Student: What surface does the binder cover on this target, a YdhG-like domain-containing protein from Lactobacillaceae?

The target sequence: MAKFETLAAFLDSIPGPTNRQKLTDLIAWIPTQFPQLELRIAWNQPMFTDHGTFIIGFSAAKNHIAVAVEDFTLEHFRETISAAGYASTKRLFQMRWDQEWSQSLLKQLIAFNITDKQGVDAFWRKA

The starting 64-residue minibinder: GPTFEDVEREKEEILAQLTPEERRQFLEEFEEEVKMFGLRNPRDLIFLMYFVLVHLNIEIAPYQ

This is the structural model for those sequences.
């Protein structure tokens, strides 16, 4: 797999202009709601951080957007995520390309991580 | 936090869900990306496994 060093390179790798635009819009929307977050590319994934700690990250599969929020937060919100209509694996949840992404859910997840991780200086929670 | 024993256990749990061809693809891509990104700590390695599955479009069992 090629190494993506920029958001544009990551987005260009998504086949299909409709899917590419959907994720482009989602990534652009996040800073309008949380302007303190900083975007970076890590492991070929766009990730938003707050004071250097991971908050939320995205990847693209053939049939869905894969979303990472860290294990602690995923477990805390697992029922809320399911009620919003999204399937999950052990460590990621999935928003299919044919689904609308939920602004309400994403705000809750991001706000939770910002608050819960205020004192976290490392990229990941330690526990 | 996770240990290297946890990394090996997670890898085995993932591999058990894959076809033989998917196992070969997963292991090859995982090793390539570990080298590409210089990942060393167990938490990073475990998360990378899930991104490798995404990159290869390999589905595993939904979490219950």
């Amino acid at each position: 797999m090629a190494k993506f060093e920029t958001l544009a390179a990551f987005l260009d790798s998504i086949p299909g202009p409709t899917n590419r635009q959907k994720l482009t819009d989602l990534i652009a929307w996040i800073p309008t709601q949380f302007p303190q977050l900083e975007l970076r590319i890590a492991w070929n994934q766009p990730m938003f951080t707050d004071h250097g700690t991971f908050i939320i990250g995205f990847s693209a599969a053939k049939n869905h957007i894969a979303v990472a929020v860290e294990d602690f937060t995923l477990e805390h919100f697992r029922e809320t995520i399911s009620a919003a209509g999204y399937a999950s694996t052990k460590r990621l949840f999935q928003m299919r390309w044919d689904q609308e992404w939920s602004q309400s859910l994403l705000k809750q997840l991001i706000a939770f991580n910002i608050t819960d991780k205020q004192g976290v200086d490392a990229f990941w929670r330690k526990a | 936090g996770p240990t290297f024993e946890d990394v090996e256990r997670e890898k085995e749990e993932i591999l058990a869900q894959l076809t033989p061809e998917e196992r070969r693809q997963f292991l090859e891509e995982f090793e390539e990306e570990v080298k590409m990104f210089g990942l060393r700590n167990p938490r990073d390695l475990i998360f990378l496994m899930y991104f490798v599955l995404v990159h290869l479009n390999i589905e595993i069992a939904p979490y219950q």

Tutor: It covers a patch of strands bordered by loops. The binder's third helix lies across target Gln45, Met47, Ala66 and Ala68, between Trp43, Trp124 and Leu92. Its first helix faces target Lys90 and Arg91, and its second faces the target's N-terminus. All structures and binding outcomes here are computed, not measured.

Student: The first trial changes the binder by p.Glu29Phe + p.Arg43Phe + p.Asn57Lys + p.Glu59Leu. How does it fare?

Tutor: It ranks far worse than the start. Binder Arg43 originally hydrogen-bonds to the backbone of target Arg125 and Lys126, which a phenylalanine side chain cannot do. Lys57 also brings positive charge toward target Lys62. Either might hurt, but the variant has no reliable pose to check.

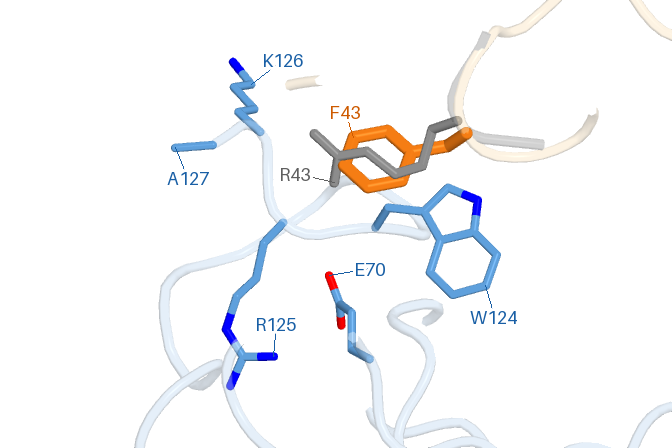
The site of p.Arg43Phe near target Trp124, Arg125 and Lys126, with the old side chain gray, the new one orange and target residues blue. The close-ups each come from a single predicted structure, whose polar contacts are dashed; the discussion ignores those that don't recur across predictions.

Student: What about p.Glu29Leu + p.Phe47Asp + p.Tyr50Trp + p.Phe51Tyr?

Tutor: This is much less likely to bind, by the model. Binder Phe47, Tyr50 and Phe51 form the middle of the starting interface, covering target Trp43, Met47 and Leu92. Burying aspartate there would probably be costly, though the placement is uncertain and the mutations cannot be separated.

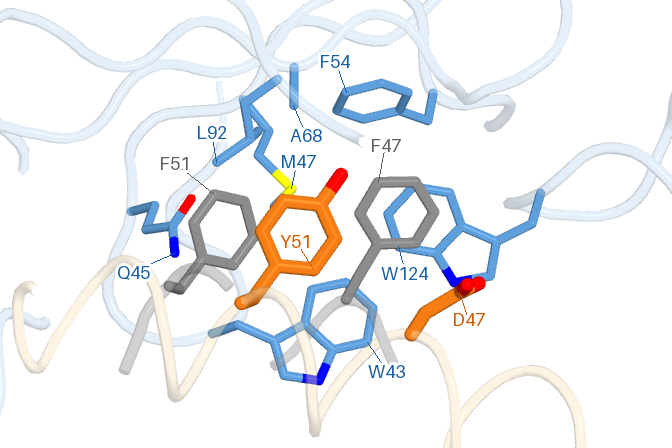
Mutations p.Phe51Tyr and p.Phe47Asp amid target Trp43, Met47, Ala68 and Leu92.

Student: And p.Glu13Asn + p.Arg43Gln + p.Tyr50Trp + p.Phe51Val?

Tutor: The design ranks far worse, and the binder shifts. Its Asn13 loses the salt bridge to target Lys90. Binder Trp50 moves to target Trp43, while Val51 leaves phenylalanine's broad seat for target Arg91. Reshaping these neighbors together may spoil the fit.

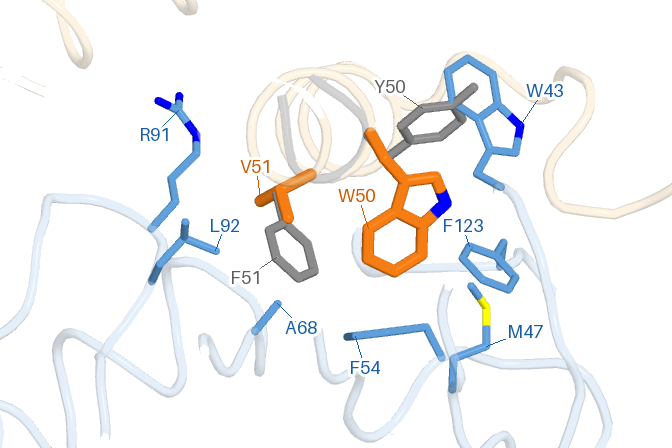
Mutations p.Phe51Val and p.Tyr50Trp near target Trp43, Arg91 and Leu92.

Student: What comes of p.Glu10Tyr + p.Glu32Tyr + p.Arg43Asp + p.Tyr63Asp?

Tutor: A far worse rank, with no dependable placement. The set removes the charge that pairs binder Glu10 with target Lys90 and Arg91, and the Tyr63 ring that rests against target Arg78, Thr89 and Lys90. Both losses could matter.

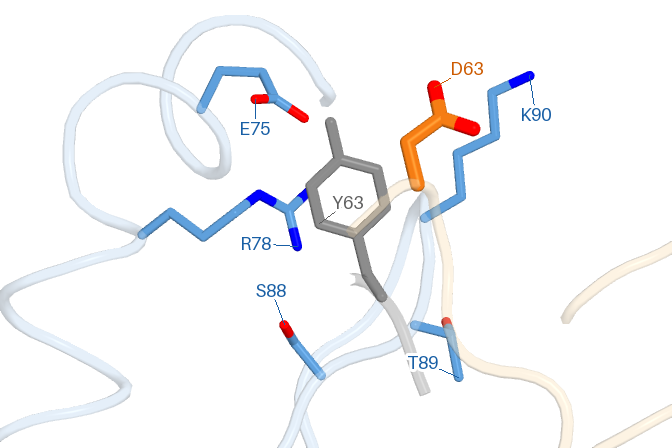
The site of p.Tyr63Asp beside target Arg78, Thr89 and Lys90.

Student: What does p.Glu13Arg do alone?

Tutor: By the model, binding becomes far less likely. Binder Glu13, on the first helix, forms a salt bridge with target Lys90, and arginine would turn that attraction into repulsion. No convincing pose emerges, so the mechanism is inferred, but this mutation alone causes the drop.

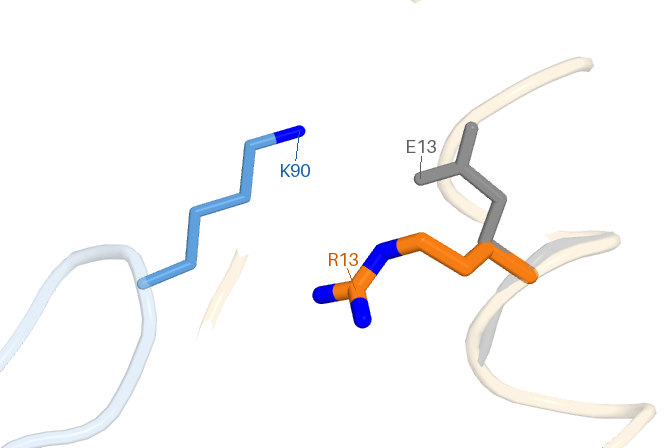
The site of p.Glu13Arg opposite target Lys90.

Student: How about p.Glu10Pro + p.Phe37Tyr?

Tutor: That pair ranks far worse. Proline removes binder Glu10's charge and may disrupt the first helix. Tyrosine adds a hydroxyl where binder Phe37 nestles against target Lys3, Trp43 and Asn44. Whether it fits is unclear, since the model cannot settle on a pose.

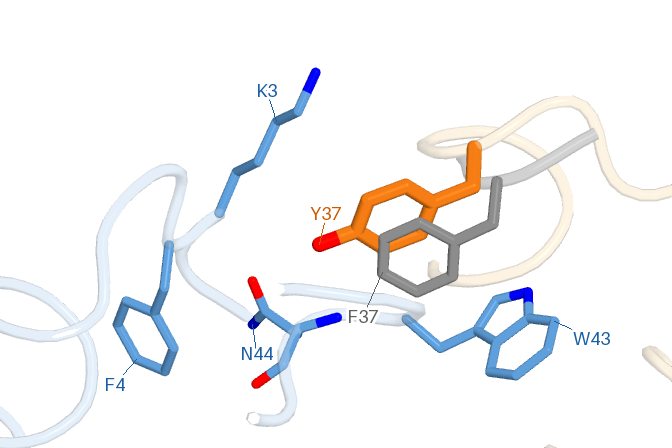
Mutation p.Phe37Tyr near target Lys3, Trp43 and Asn44.

Student: And p.Met36Thr + p.Phe51Leu?

Tutor: It ranks worse. Binder Thr36 still touches target Lys3. Leu51 keeps target Trp43 and Gln45 but loses Met47, Ala68 and Leu92, with binder Phe47 picking up Met47 and Ala68. Leucine may be too small to fill this space, although threonine could contribute to the drop.

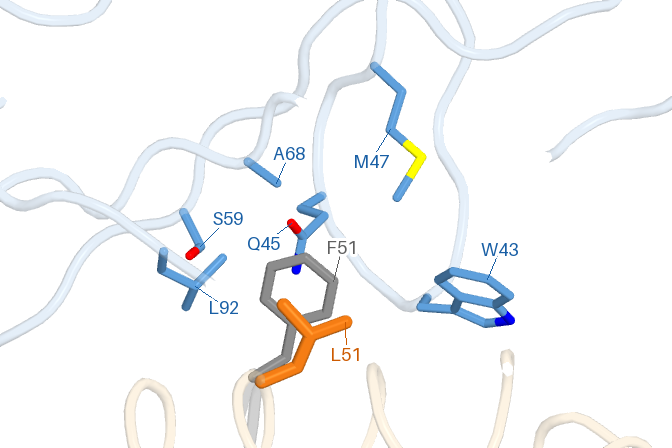
Mutation p.Phe51Leu among target Trp43, Gln45, Met47, Ala68 and Leu92.

Student: Where does p.Tyr50Arg + p.Val54Ala land?

Tutor: It ranks far worse and lacks a trustworthy pose. Binder Tyr50 lies against target Lys90, Arg91 and Leu92, where another positive charge seems unwelcome. Binder Val54 covers target Ser59, Ala61 and Ala66, small residues over which alanine could leave a gap.

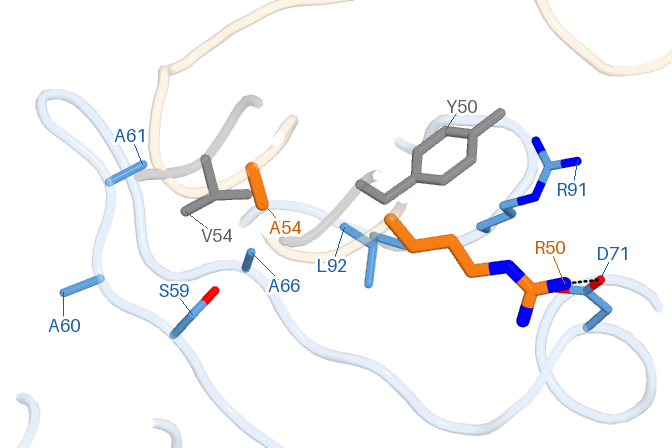
Mutations p.Tyr50Arg and p.Val54Ala near target Ser59, Ala61, Ala66, Arg91 and Leu92.

Student: What happens with p.Asp44Ser?

Tutor: It ranks better and becomes the best design so far. Like aspartate, binder Ser44 touches target Trp43 and hydrogen-bonds to Trp124. Elsewhere, binder Arg43 gains a salt bridge to target Glu70, and binder His55 loses its hydrogen bond to target Gln45. Perhaps serine helps by keeping the tryptophan bond without a charge to bury.

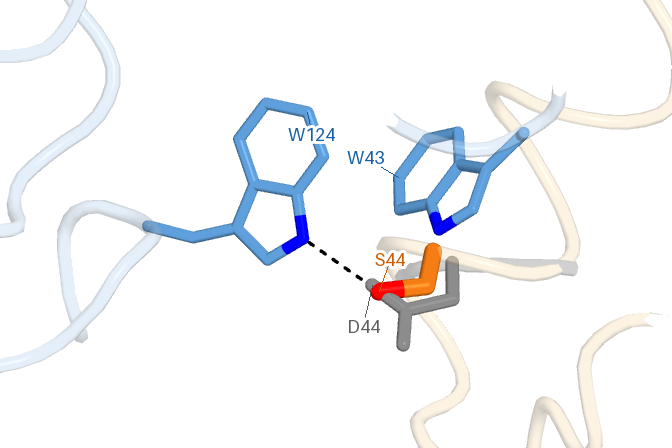
Mutation p.Asp44Ser beside target Trp43 and Trp124.

Student: With Ser44 in place, what does p.Glu33Arg do?

Tutor: The rank is about the same, so it is not kept. On the second helix, arginine lies against target Met1, which glutamate only grazes, and binder Phe47 picks up target Leu92. The added contact brings no evident benefit.

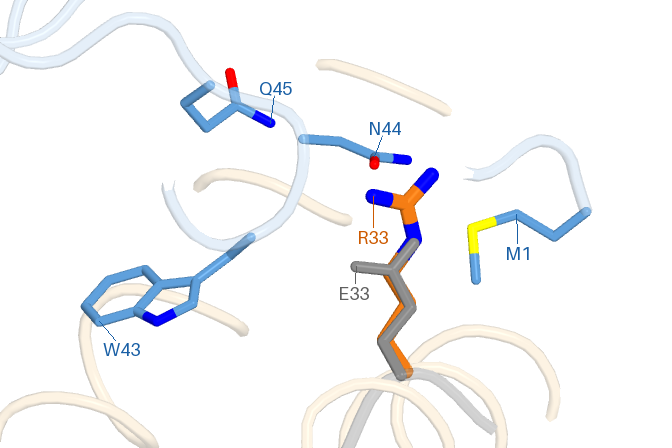
Mutation p.Glu33Arg near target Met1, Trp43 and Asn44.

Student: And p.Glu10Ala + p.Glu59Asp?

Tutor: Compared with the best design so far, it is much less likely to bind, by the model. Binder Ala10 loses the salt bridges to target Lys90 and Arg91, while Asp59 merely brushes target His64, where glutamate has no lasting contact. The lost charge pairing is the likelier cause, though it is not isolated.

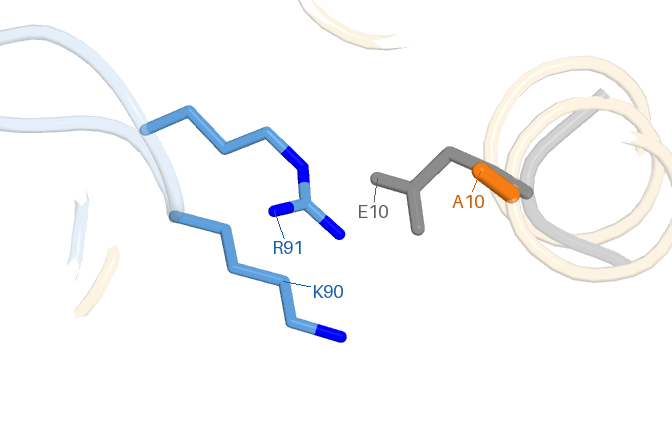
Mutation p.Glu10Ala opposite target Lys90 and Arg91.

Student: Does p.Ala61Val change anything?

Tutor: The rank hardly moves, and alanine stays. Neither residue at this binder loop position holds a contact with the target. The bridge from binder Arg43 to target Glu70 disappears too, suggesting that it counts for little.

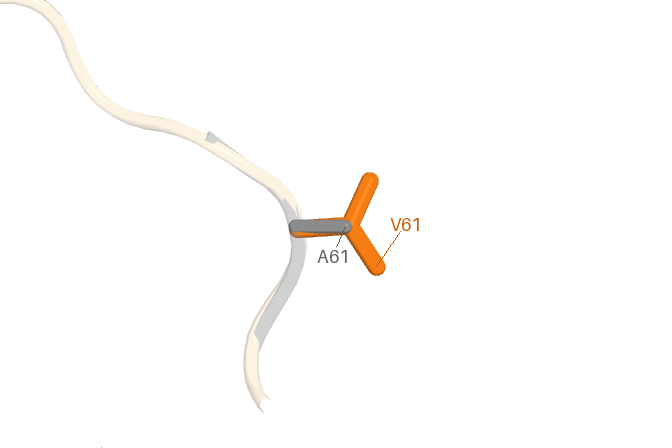
Mutation p.Ala61Val, with no target residue close enough to draw.

Student: What of p.Leu48Met?

Tutor: It is about as likely to bind, by the model, and is not adopted. Binder Met48 makes fuller contact with target Trp43, but binder Phe51 trades target Met47 for Met1. Either hydrophobic side chain seems acceptable here.

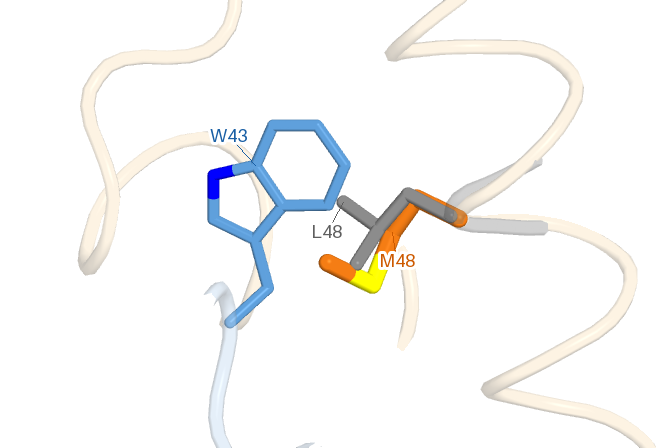
Mutation p.Leu48Met beside target Trp43.

Student: How does p.Glu10Tyr + p.Phe37Leu + p.Asn41Asp + p.Tyr63Phe compare?

Tutor: Far worse in rank, and its position on the target is uncertain. Binder Glu10's charge goes again, along with the Phe37 ring against target Trp43 and the hydroxyl of binder Tyr63. The Glu10 loss fits earlier trials, but the others may share responsibility.

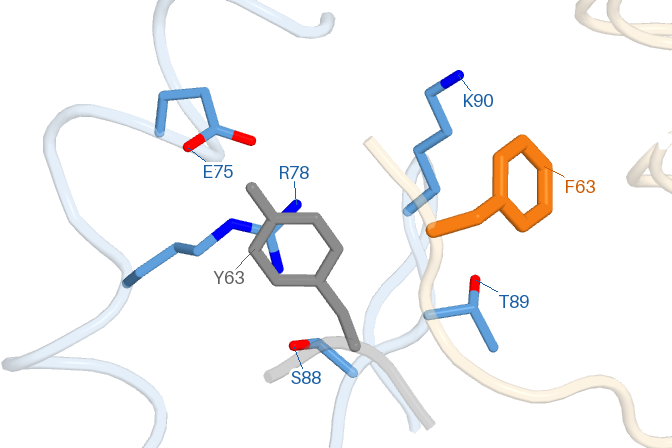
The site of p.Tyr63Phe near target Glu75, Arg78 and Lys90.

Student: And p.Leu39Val + p.Ile46His + p.Leu48Trp + p.Tyr50Gln?

Tutor: The model makes this far less likely to bind. Polar side chains replace binder Ile46 and Tyr50, which between them cover target Arg91 and Leu92. Binder positions 39 and 48 also change size beside target Trp43. Disrupted packing is plausible, with no credible pose to confirm it.

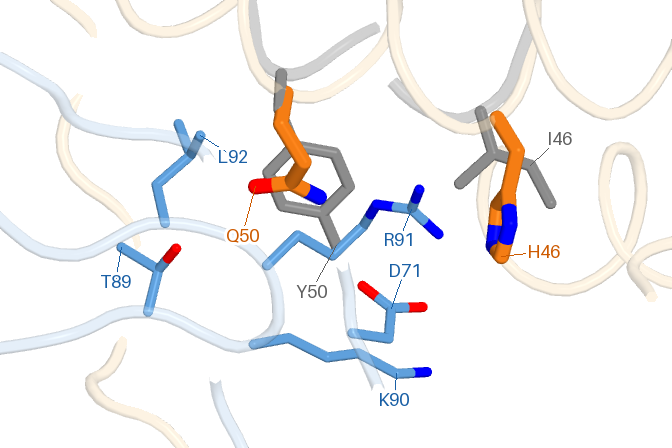
Mutations p.Tyr50Gln and p.Ile46His near target Lys90, Arg91 and Leu92.

Student: What about p.Glu33Arg + p.Arg43Gln + p.Asn57Asp + p.Ile60Leu?

Tutor: It ranks better, and all four join the best design so far. Binder Gln43 stays against target Trp124 but gives up arginine's bonds to Glu70 and Arg125. Binder Asp57 keeps the hydrogen bond to the backbone of target Lys62 and adds a complementary charge. Leu60 lets go of target Thr89, and binder Tyr63 loses its backbone bond to target Ser88. Meanwhile binder Glu32 and Arg33 settle against target Met1, and binder Glu59 hydrogen-bonds to target Gln94. Arg33 made no difference alone, and no single mutation can take the credit.

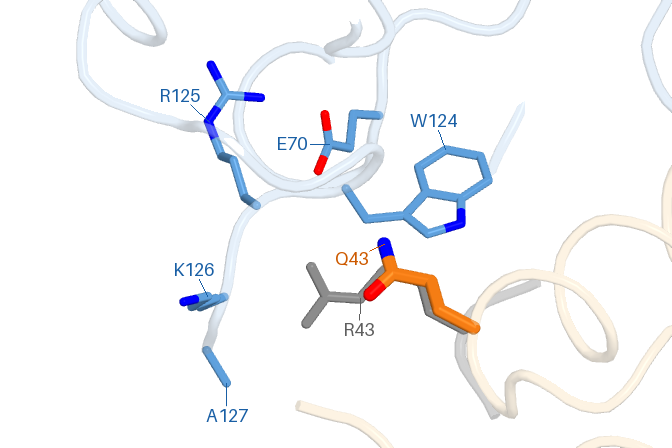
Mutation p.Arg43Gln near target Glu70, Trp124 and Arg125.

Student: On that background, what does p.Glu29Gly + p.Phe47Met do?

Tutor: The pair ranks better and is kept. Binder Gly29 drops glutamate's contact with target Met1. At binder position 47, methionine keeps target Trp124 and reaches Arg91, but leaves target Trp43, Met47 and Ala68. A flexible hydrophobic chain may fit more comfortably, though the contacts do not explain the gain, and either mutation could be responsible.

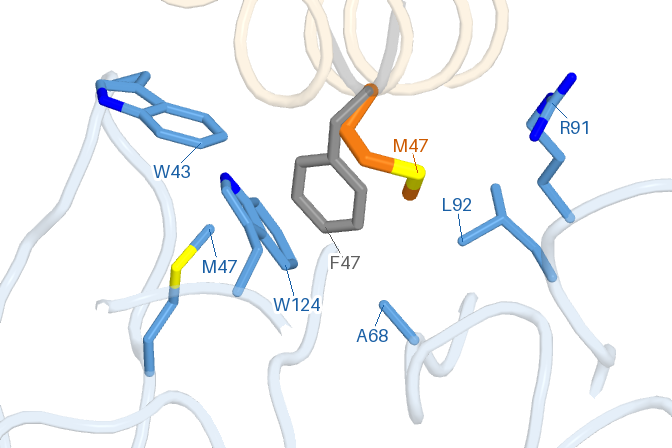
Mutation p.Phe47Met among target Trp43, Met47, Arg91 and Trp124.

Student: Which design is best overall?

Tutor: The one carrying p.Glu29Gly + p.Glu33Arg + p.Arg43Gln + p.Asp44Ser + p.Phe47Met + p.Asn57Asp + p.Ile60Leu. It ranks far better than the start, and its predicted interface is confident.

Its sequence: GPTFEDVEREKEEILAQLTPEERRQFLEGFEERVKMFGLRNPQSLIMLMYFVLVHLDIELAPYQ

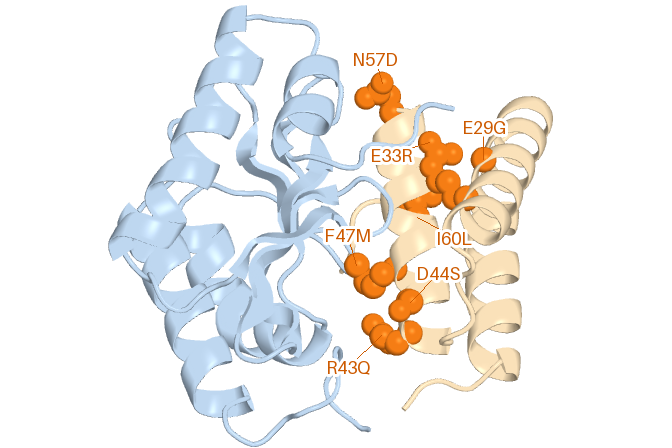
The whole final complex, with the target pale blue, the binder pale orange and side chains that differ from the start as orange spheres.

Student: So what does this target want from a binder?

Tutor: The predictions favor acidic residues at binder positions 10 and 13, facing target Lys90 and Arg91, with the clearest evidence for Glu13. They favor a largely hydrophobic third helix: Phe51 over target Trp43, Gln45 and Met47, Tyr50 against Arg91 and Leu92, Val54 over the small residues, and Ile46 and methionine at 47 beside Arg91. Small, neutral Ser44 suits the target's tryptophans.

Around the edge, the best design keeps binder Phe37 and Leu39 on target Trp43 and Tyr63 against target Arg78, and places Asp57 by target Lys62, though none was tested alone. The predictions argue against positive charge facing target Lys90 and, from combined mutations only, against shrinking binder Phe51 or putting charged or strongly polar side chains at binder positions 46, 47 and 50.